# Fitting an antibody to a bacterial acylphosphatase

Let's begin with a tryptophan. It sits in a loop of our target, a bacterial acylphosphatase, and offers a broad aromatic face to our binder, an antibody Fv.

The target sequence: MKEYEIKVCGRVQGVWFRKFTKEKAKETGIKGWVKNLPDGNVLVIAQAEKTDLDTFIDYLKVGPPMARVDKIFTSENNVLSDFDNFSIKY

The starting Fv: VH: EVQLVESGGGLVQPGGSLRLSCAASGYSLDNDIVNWVRQAPGKGLEWVGDILFAFGFTNYNQNFKDRFTISRDKSKNTAYLQMNSLRAEDTAVYYCARLTLDYNGEIILGYWGQGTLVTVSS VL: DIQMTQSPSSLSASVGDRVTITCRASESINVGGRNFFNWFQQKPGKAPKLLIYSASKLHSGVPSRFSGSGSGTDFTLTISSLQPEDFATYYCHQYYDDHIAFGQGTKVEIK

Backbone model:
Amino acid sequence: MKEYEIKVCGRVQGVWFRKFTKEKAKETGIKGWVKNLPDGNVLVIAQAEKTDLDTFIDYLKVGPPMARVDKIFTSENNVLSDFDNFSIKY
Amino acid sequence: EVQLVESGGGLVQPGGSLRLSCAASGYSLDNDIVNWVRQAPGKGLEWVGDILFAFGFTNYNQNFKDRFTISRDKSKNTAYLQMNSLRAEDTAVYYCARLTLDYNGEIILGYWGQGTLVTVSS
Amino acid sequence: DIQMTQSPSSLSASVGDRVTITCRASESINVGGRNFFNWFQQKPGKAPKLLIYSASKLHSGVPSRFSGSGSGTDFTLTISSLQPEDFATYYCHQYYDDHIAFGQGTKVEIK
């Protein structure tokens, strides 16, 4: 069980990226949340086993059809948060 | 020529149900977010909800969440708006519109259907 | 949810007049240098027609007398010299939040 902080950079706001992320998290068993950042990027906190996290990140690299994902930055958090679902934060 | 055509409007009694269709011809909706927008007589535009056509994921205006369902059929290149428990205040013209990338890679809501009228009346 | 407030609700003008319509968003919709904001024109019995996207960019086929300006929370549509075909209702629109919103509309009528 690991927790990642993932910053997704590109044309990723106004393109359904957060909703796409939530639906893919449900499909891959990821807990955490996703939100839009003031800089135009998207931030994801994702908690799961490493193999599920790797699969989830592969979905984020593609994104929904109108998204253009230019870069993804991933960092492992030292302390696991207590999540029971995956949600969109505003 | 690229067209969006709404259909399925008509007269329905309060408490009734109706399904609207938004069919696209001349291009594929696979890369689009299809929006439903309504306009009551003499009123402004009200967003109902949308669907990410390739995946079928939906998002709704909270006012309609329990009564309206958006879906699609990829083989027919068509989106749907299922309306249940209809009320007189649901009387409106219902438009579909596509959010898509233009030639320059800009996101636009530039392609609208002609609208279909739904009248909810005894 | 981000509310969009247009001003005025209606106006009367003559052909050749300069017309200005304003729209205010309840929260900034300029993010990452992008404005998630459009202007639409609608004539009776017709679907809305996109005029301006990204606050200031003219949609294809729209006459150059239309212009958009502003950023963040305050946006303006200007018609530099009103023509007979410009008598219509104008809507502002934001799509930054998951809940898309239109302004209440501004009706431009002949004086």

Every structure and binding effect here comes from prediction, so treat them as plausible estimates rather than measurements.

Antibody residues carry HC or LC, for heavy or light chain, and are numbered sequentially along each chain. Unprefixed residues belong to the target, where our tryptophan is W16. Each candidate is compared with the parent, the best design so far.

## 1. LC F36->Y

Our first candidate, LC F36->Y in CDR-L1, ranks level with the parent. The phenylalanine rests against Q13 and G14, whereas tyrosine only grazes them. Elsewhere HC L101 reaches R11, but we see no net gain.

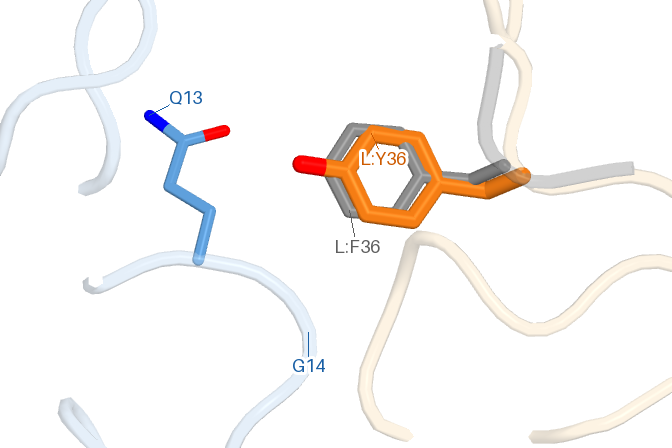
LC F36->Y beside Q13 and G14, with the old side chain gray, the new one orange and target residues blue. Only one of the repeated predictions is pictured each time, with dashes for its possible hydrogen bonds; the description keeps to bonds found in a majority of the models.

## 2. LC G32->A/D98->Y

Next comes LC G32->A/D98->Y, which ranks worse. LC G32 in CDR-L1 skims P38, D39 and G40, while LC D98 in CDR-L3 forms a salt bridge with R18 and a hydrogen bond to Y90. The candidate has no reliable pose. Losing the charge pair could hurt, as could crowding the glycine's position; we cannot separate the two.

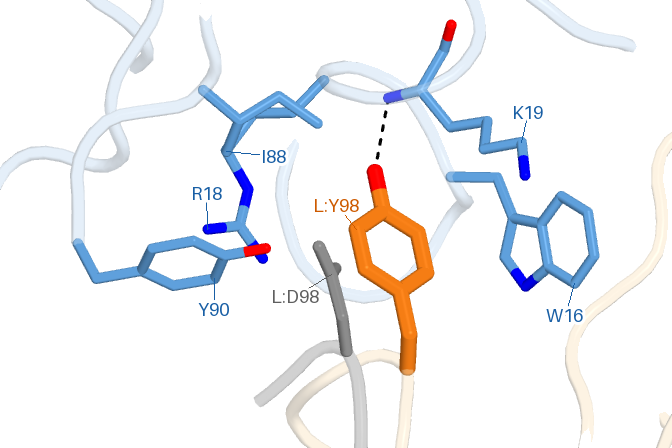
LC D98->Y with R18, Y90 and their neighbours.

## 3. HC N59->S/L99->I

With HC N59->S/L99->I, the ranking holds steady. In CDR-H2, serine keeps asparagine's contact with W16 and adds a hydrogen bond to K19. In CDR-H3, isoleucine meets M66 as leucine does. Further contacts appear, including one from the LC Y96 backbone to R18, yet extra contacts need not mean a better design.

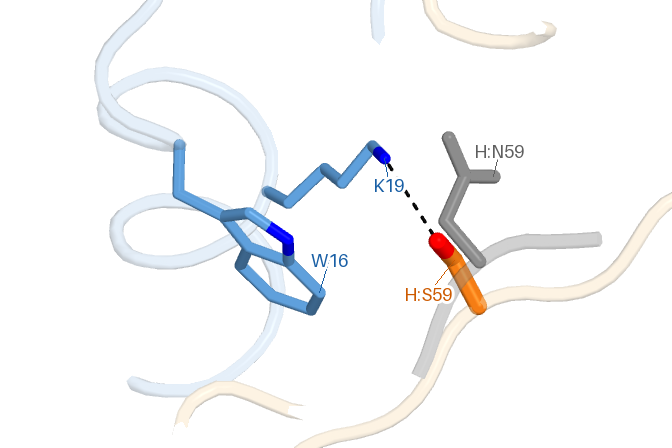
HC N59->S near W16 and K19.

## 4. HC F55->A

HC F55->A is expected to be a weaker binder. This CDR-H2 ring lies against F20 and K24, and with alanine the complex cannot be placed with confidence. A methyl group is probably too small to cover that surface.

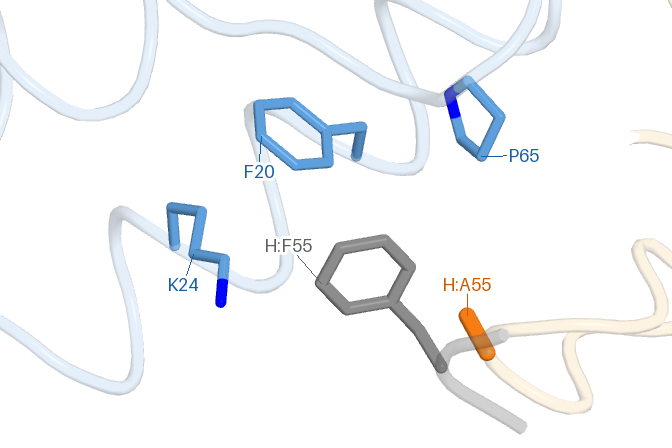
HC F55->A facing F20, K24 and P65.

## 5. LC R34->K

Try LC R34->K in CDR-L1, and the ranking hardly moves. Arginine leans on R11 and hydrogen-bonds to the Q13 backbone; lysine keeps the charge but finds no lasting partner. Those contacts seem dispensable in this parent.

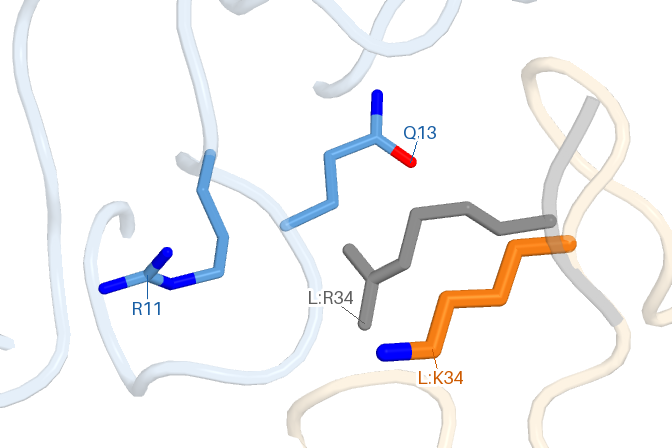
LC R34->K near R11 and Q13.

## 6. HC F57->R

HC F57->R is predicted to bind far more weakly. The CDR-H2 phenylalanine contacts W16 and E23, and the arginine version yields no trustworthy pose. You might imagine arginine pairing with E23, but losing a flat, nonpolar ring beside W16 apparently matters more.

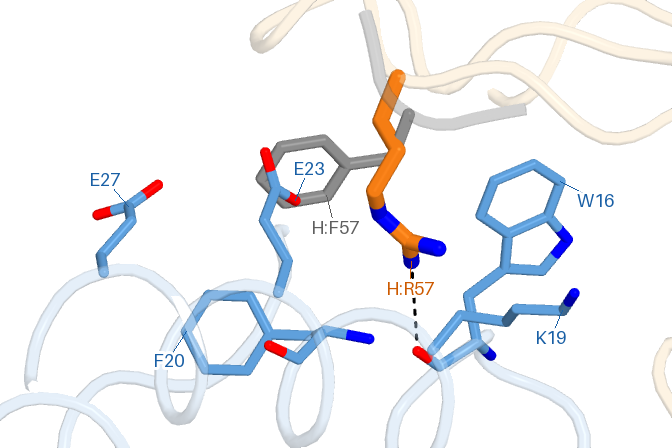
HC F57->R among W16, K19, F20, E23 and E27.

## 7. HC T58->M

One position along, HC T58->M leaves the ranking about where it is. Both residues merely brush W16 and K19, so the longer side chain seems to find little to hold. Elsewhere HC L101 meets R11 and LC G32 bonds to the P38 backbone, without overall benefit.

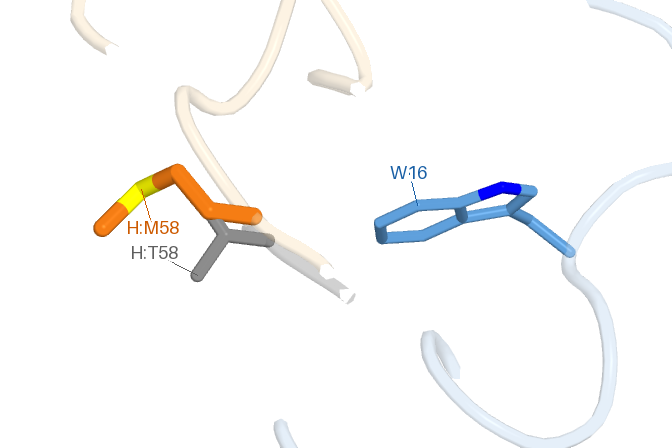
HC T58->M near W16.

## 8. LC F36->S

LC F36->S ties with the parent. Serine gives up the ring's contact with Q13 and G14. Meanwhile LC D97 gains a salt bridge with R18, and HC N31 leaves P65. This parent appears to manage without the ring.

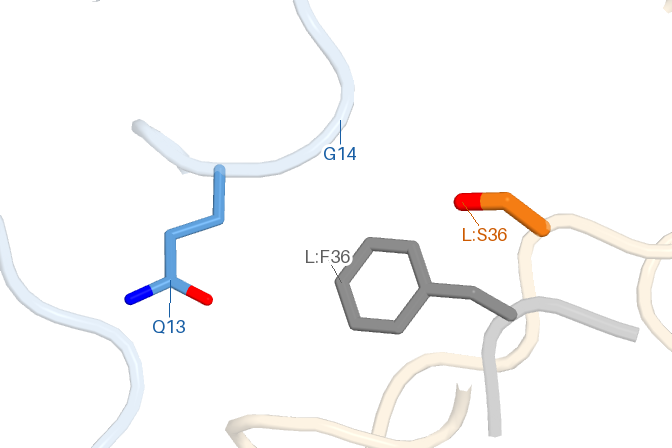
LC F36->S beside Q13 and G14.

## 9. HC A54->I/L99->V

The pair HC A54->I/L99->V makes little difference to the ranking. In CDR-H2, isoleucine settles against P65, which alanine scarcely reaches. The shorter valine only skirts W16 and M66, and HC I33 loses M66 too. Gains and losses may cancel, and we keep the starting design.

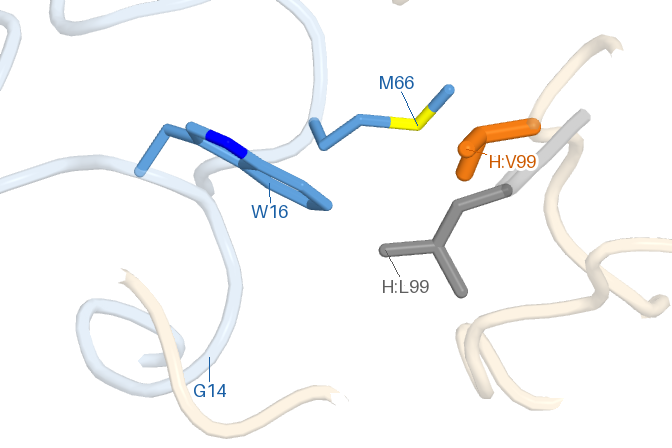
HC L99->V with G14, W16 and M66.

## 10. LC V31->S

LC V31->S in CDR-L1 ranks far better. Valine simply rests on P38. Serine hydrogen-bonds to Q13 and to the backbone of L37, P38 and G40. Next door, LC G32 makes a backbone-to-backbone bond with P38, while HC L101 reaches R11 and LC Y95 reaches G14.

Why might this help? A small hydroxyl can approach backbone polar groups and both donate and accept hydrogen bonds, which valine's side chain cannot do. This candidate becomes the parent.

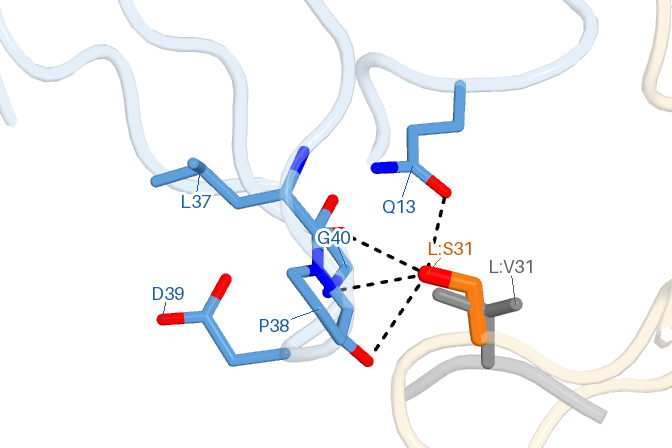
LC V31->S with Q13, L37, P38, D39 and G40.

## 11. HC I107->V

For HC I107->V in CDR-H3, the ranking is essentially unchanged. Isoleucine touches V15 and M66; valine just grazes G14 and V15, and LC D98 loses contact with Y90. The extra carbon seems to contribute little.

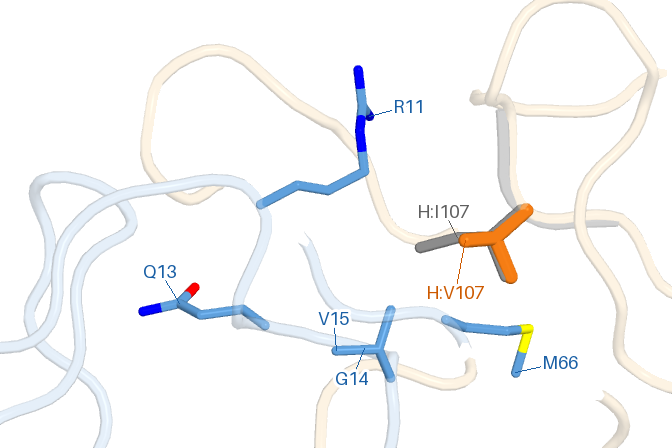
HC I107->V near R11, G14, V15 and M66.

## 12. HC L52->K

We expect HC L52->K to be a much weaker binder. This CDR-H2 leucine nestles against W16 and P64, and with lysine no convincing pose emerges. The likely cost is burying a charge, with no partner, among nonpolar side chains.

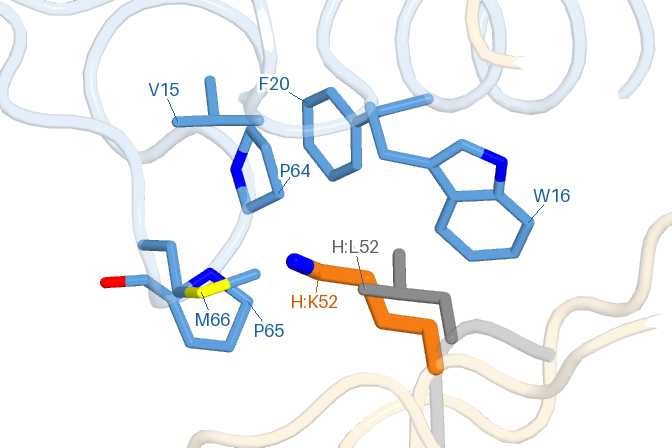
HC L52->K surrounded by V15, W16, F20, P64, P65 and M66.

## 13. LC F36->L

LC F36->L ranks worse. Leucine keeps Q13 but loses G14, and LC S31, though now lying against Q13, loses its bonds to the L37, P38 and G40 backbone. Remember that tyrosine and serine are neutral here in the earlier parent, which has LC V31. Perhaps the ring matters once there is a network around LC S31 to support.

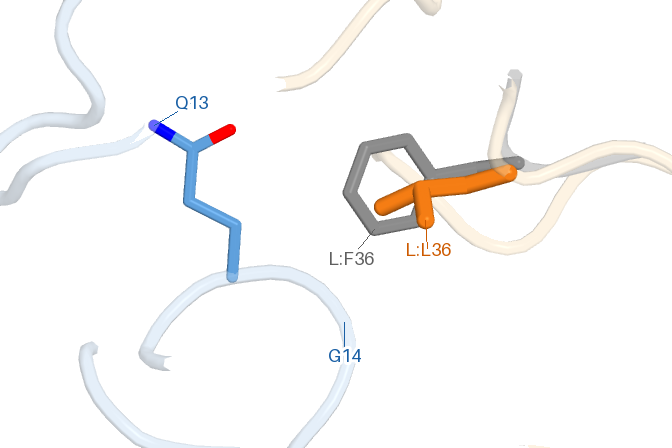
LC F36->L beside Q13 and G14.

## 14. HC G105->L/LC S31->Y

The combination HC G105->L/LC S31->Y ranks far worse. The CDR-H3 glycine barely reaches R11, while the serine holds Q13 and the backbone around P38. With both enlarged, the pose is uncertain. Tyrosine probably cannot fit where serine does, but leucine may share the blame.

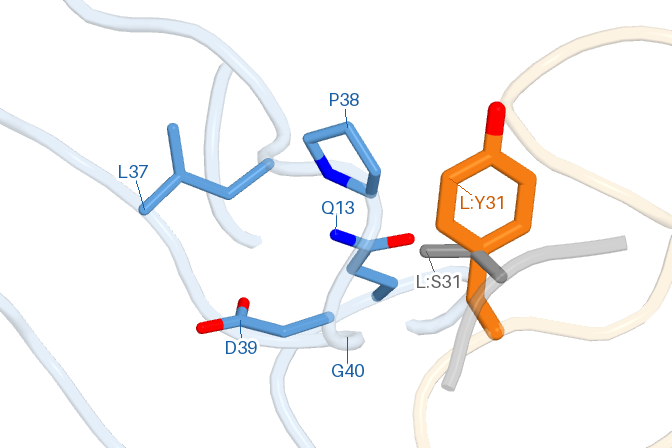
LC S31->Y with Q13, L37, P38, D39 and G40.

## 15. HC I33->A/LC Y95->W

HC I33->A/LC Y95->W is predicted to bind more tightly. In CDR-H1, alanine keeps isoleucine's contact with W16 but gives up M66. In CDR-L3, tryptophan sits against G14, as tyrosine does.

Now look at CDR-H2. HC F57 adds K19 and F20, and the HC T58 backbone bonds to K19. In exchange, HC D50 loses its hydrogen bond to W16, HC L52 leaves P64, and HC F55 leaves K24. The interface may be reseating around W16, though neither mutation can take sole credit. We carry both forward.

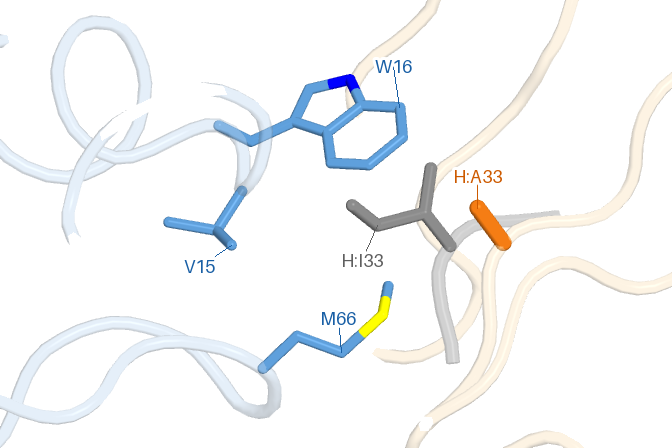
HC I33->A with V15, W16 and M66.

## 16. HC L99->Q/G105->D

HC L99->Q/G105->D ranks much worse. Glutamine retains leucine's contact with W16 but loses M66. Aspartate replaces glycine's backbone bond to R11 with salt bridges to R11 and R68. Around them, HC I107 trades R11 for V15, HC N31 leaves P65, and LC R34 releases the Q13 backbone.

So new salt bridges are no guarantee. A polar group beside M66 may be costly, or the loop may need its glycine; either could explain the drop.

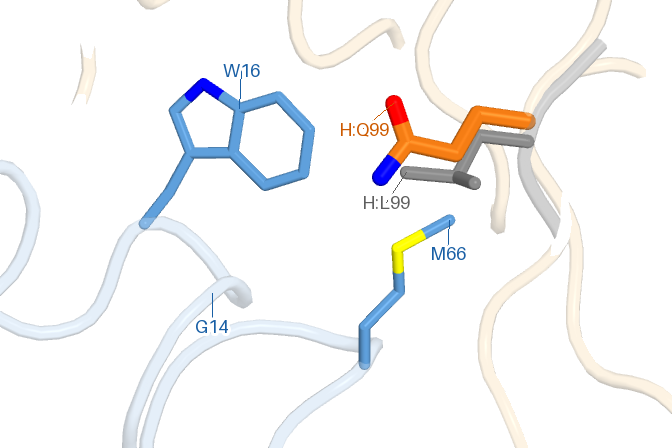
HC L99->Q with G14, W16 and M66.

## 17. HC F57->V

With HC F57->V, predicted binding is far weaker. The ring spans W16, K19, F20 and E23, whereas valine reaches only K19. HC N31 also loses P65, and HC G105 loses its bond to R11. Taken with the arginine result, this suggests the position needs a broad ring, with hydrophobicity alone falling short.

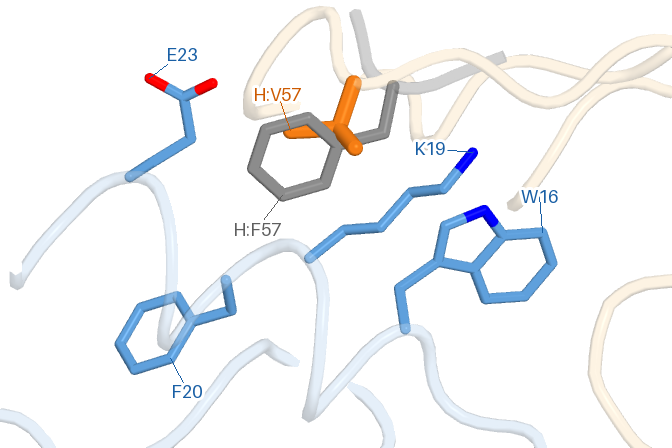
HC F57->V among W16, K19, F20 and E23.

## What this target wants

Our best design is candidate 15, carrying HC I33->A/LC V31->S/Y95->W. It ranks far better than the start, and its predicted interface is confident.

Its sequence: VH: EVQLVESGGGLVQPGGSLRLSCAASGYSLDNDAVNWVRQAPGKGLEWVGDILFAFGFTNYNQNFKDRFTISRDKSKNTAYLQMNSLRAEDTAVYYCARLTLDYNGEIILGYWGQGTLVTVSS VL: DIQMTQSPSSLSASVGDRVTITCRASESINSGGRNFFNWFQQKPGKAPKLLIYSASKLHSGVPSRFSGSGSGTDFTLTISSLQPEDFATYYCHQWYDDHIAFGQGTKVEIK

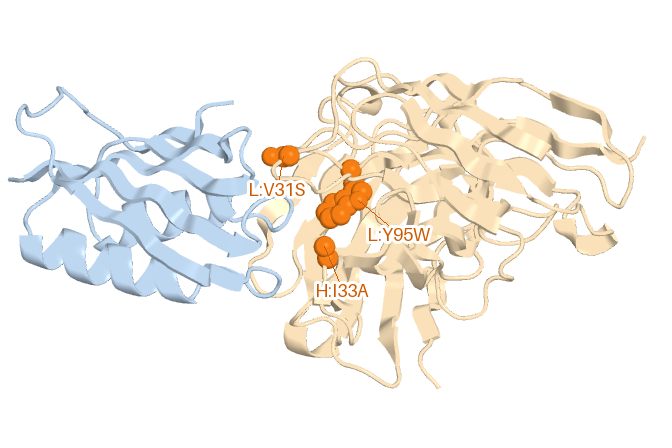
The final complex, with the target pale blue, the binder pale orange, and side chains that differ from the start as orange spheres.

The predictions favor nonpolar cover for W16 and the neighbouring helix: leucine at HC 52 and phenylalanines at HC 55 and HC 57. Beside M66, they favor an aliphatic residue at HC 99, with some latitude in shape. Alanine at HC 33 and tryptophan at LC 95 are supported as a pair.

At Q13 and the backbone around P38, they favor a small hydrogen-bonding serine at LC 31, with phenylalanine kept at LC 36. Aspartates at LC 97 and LC 98 complement R18, and the glycines at LC 32 and HC 105 bond through their backbones, though none of these is tested alone.

What should you avoid? The predictions argue against positive charges in the nonpolar patch at W16, against shrinking the CDR-H2 rings and, more tentatively, against bulk at LC 31 or replacing the glycine at HC 105.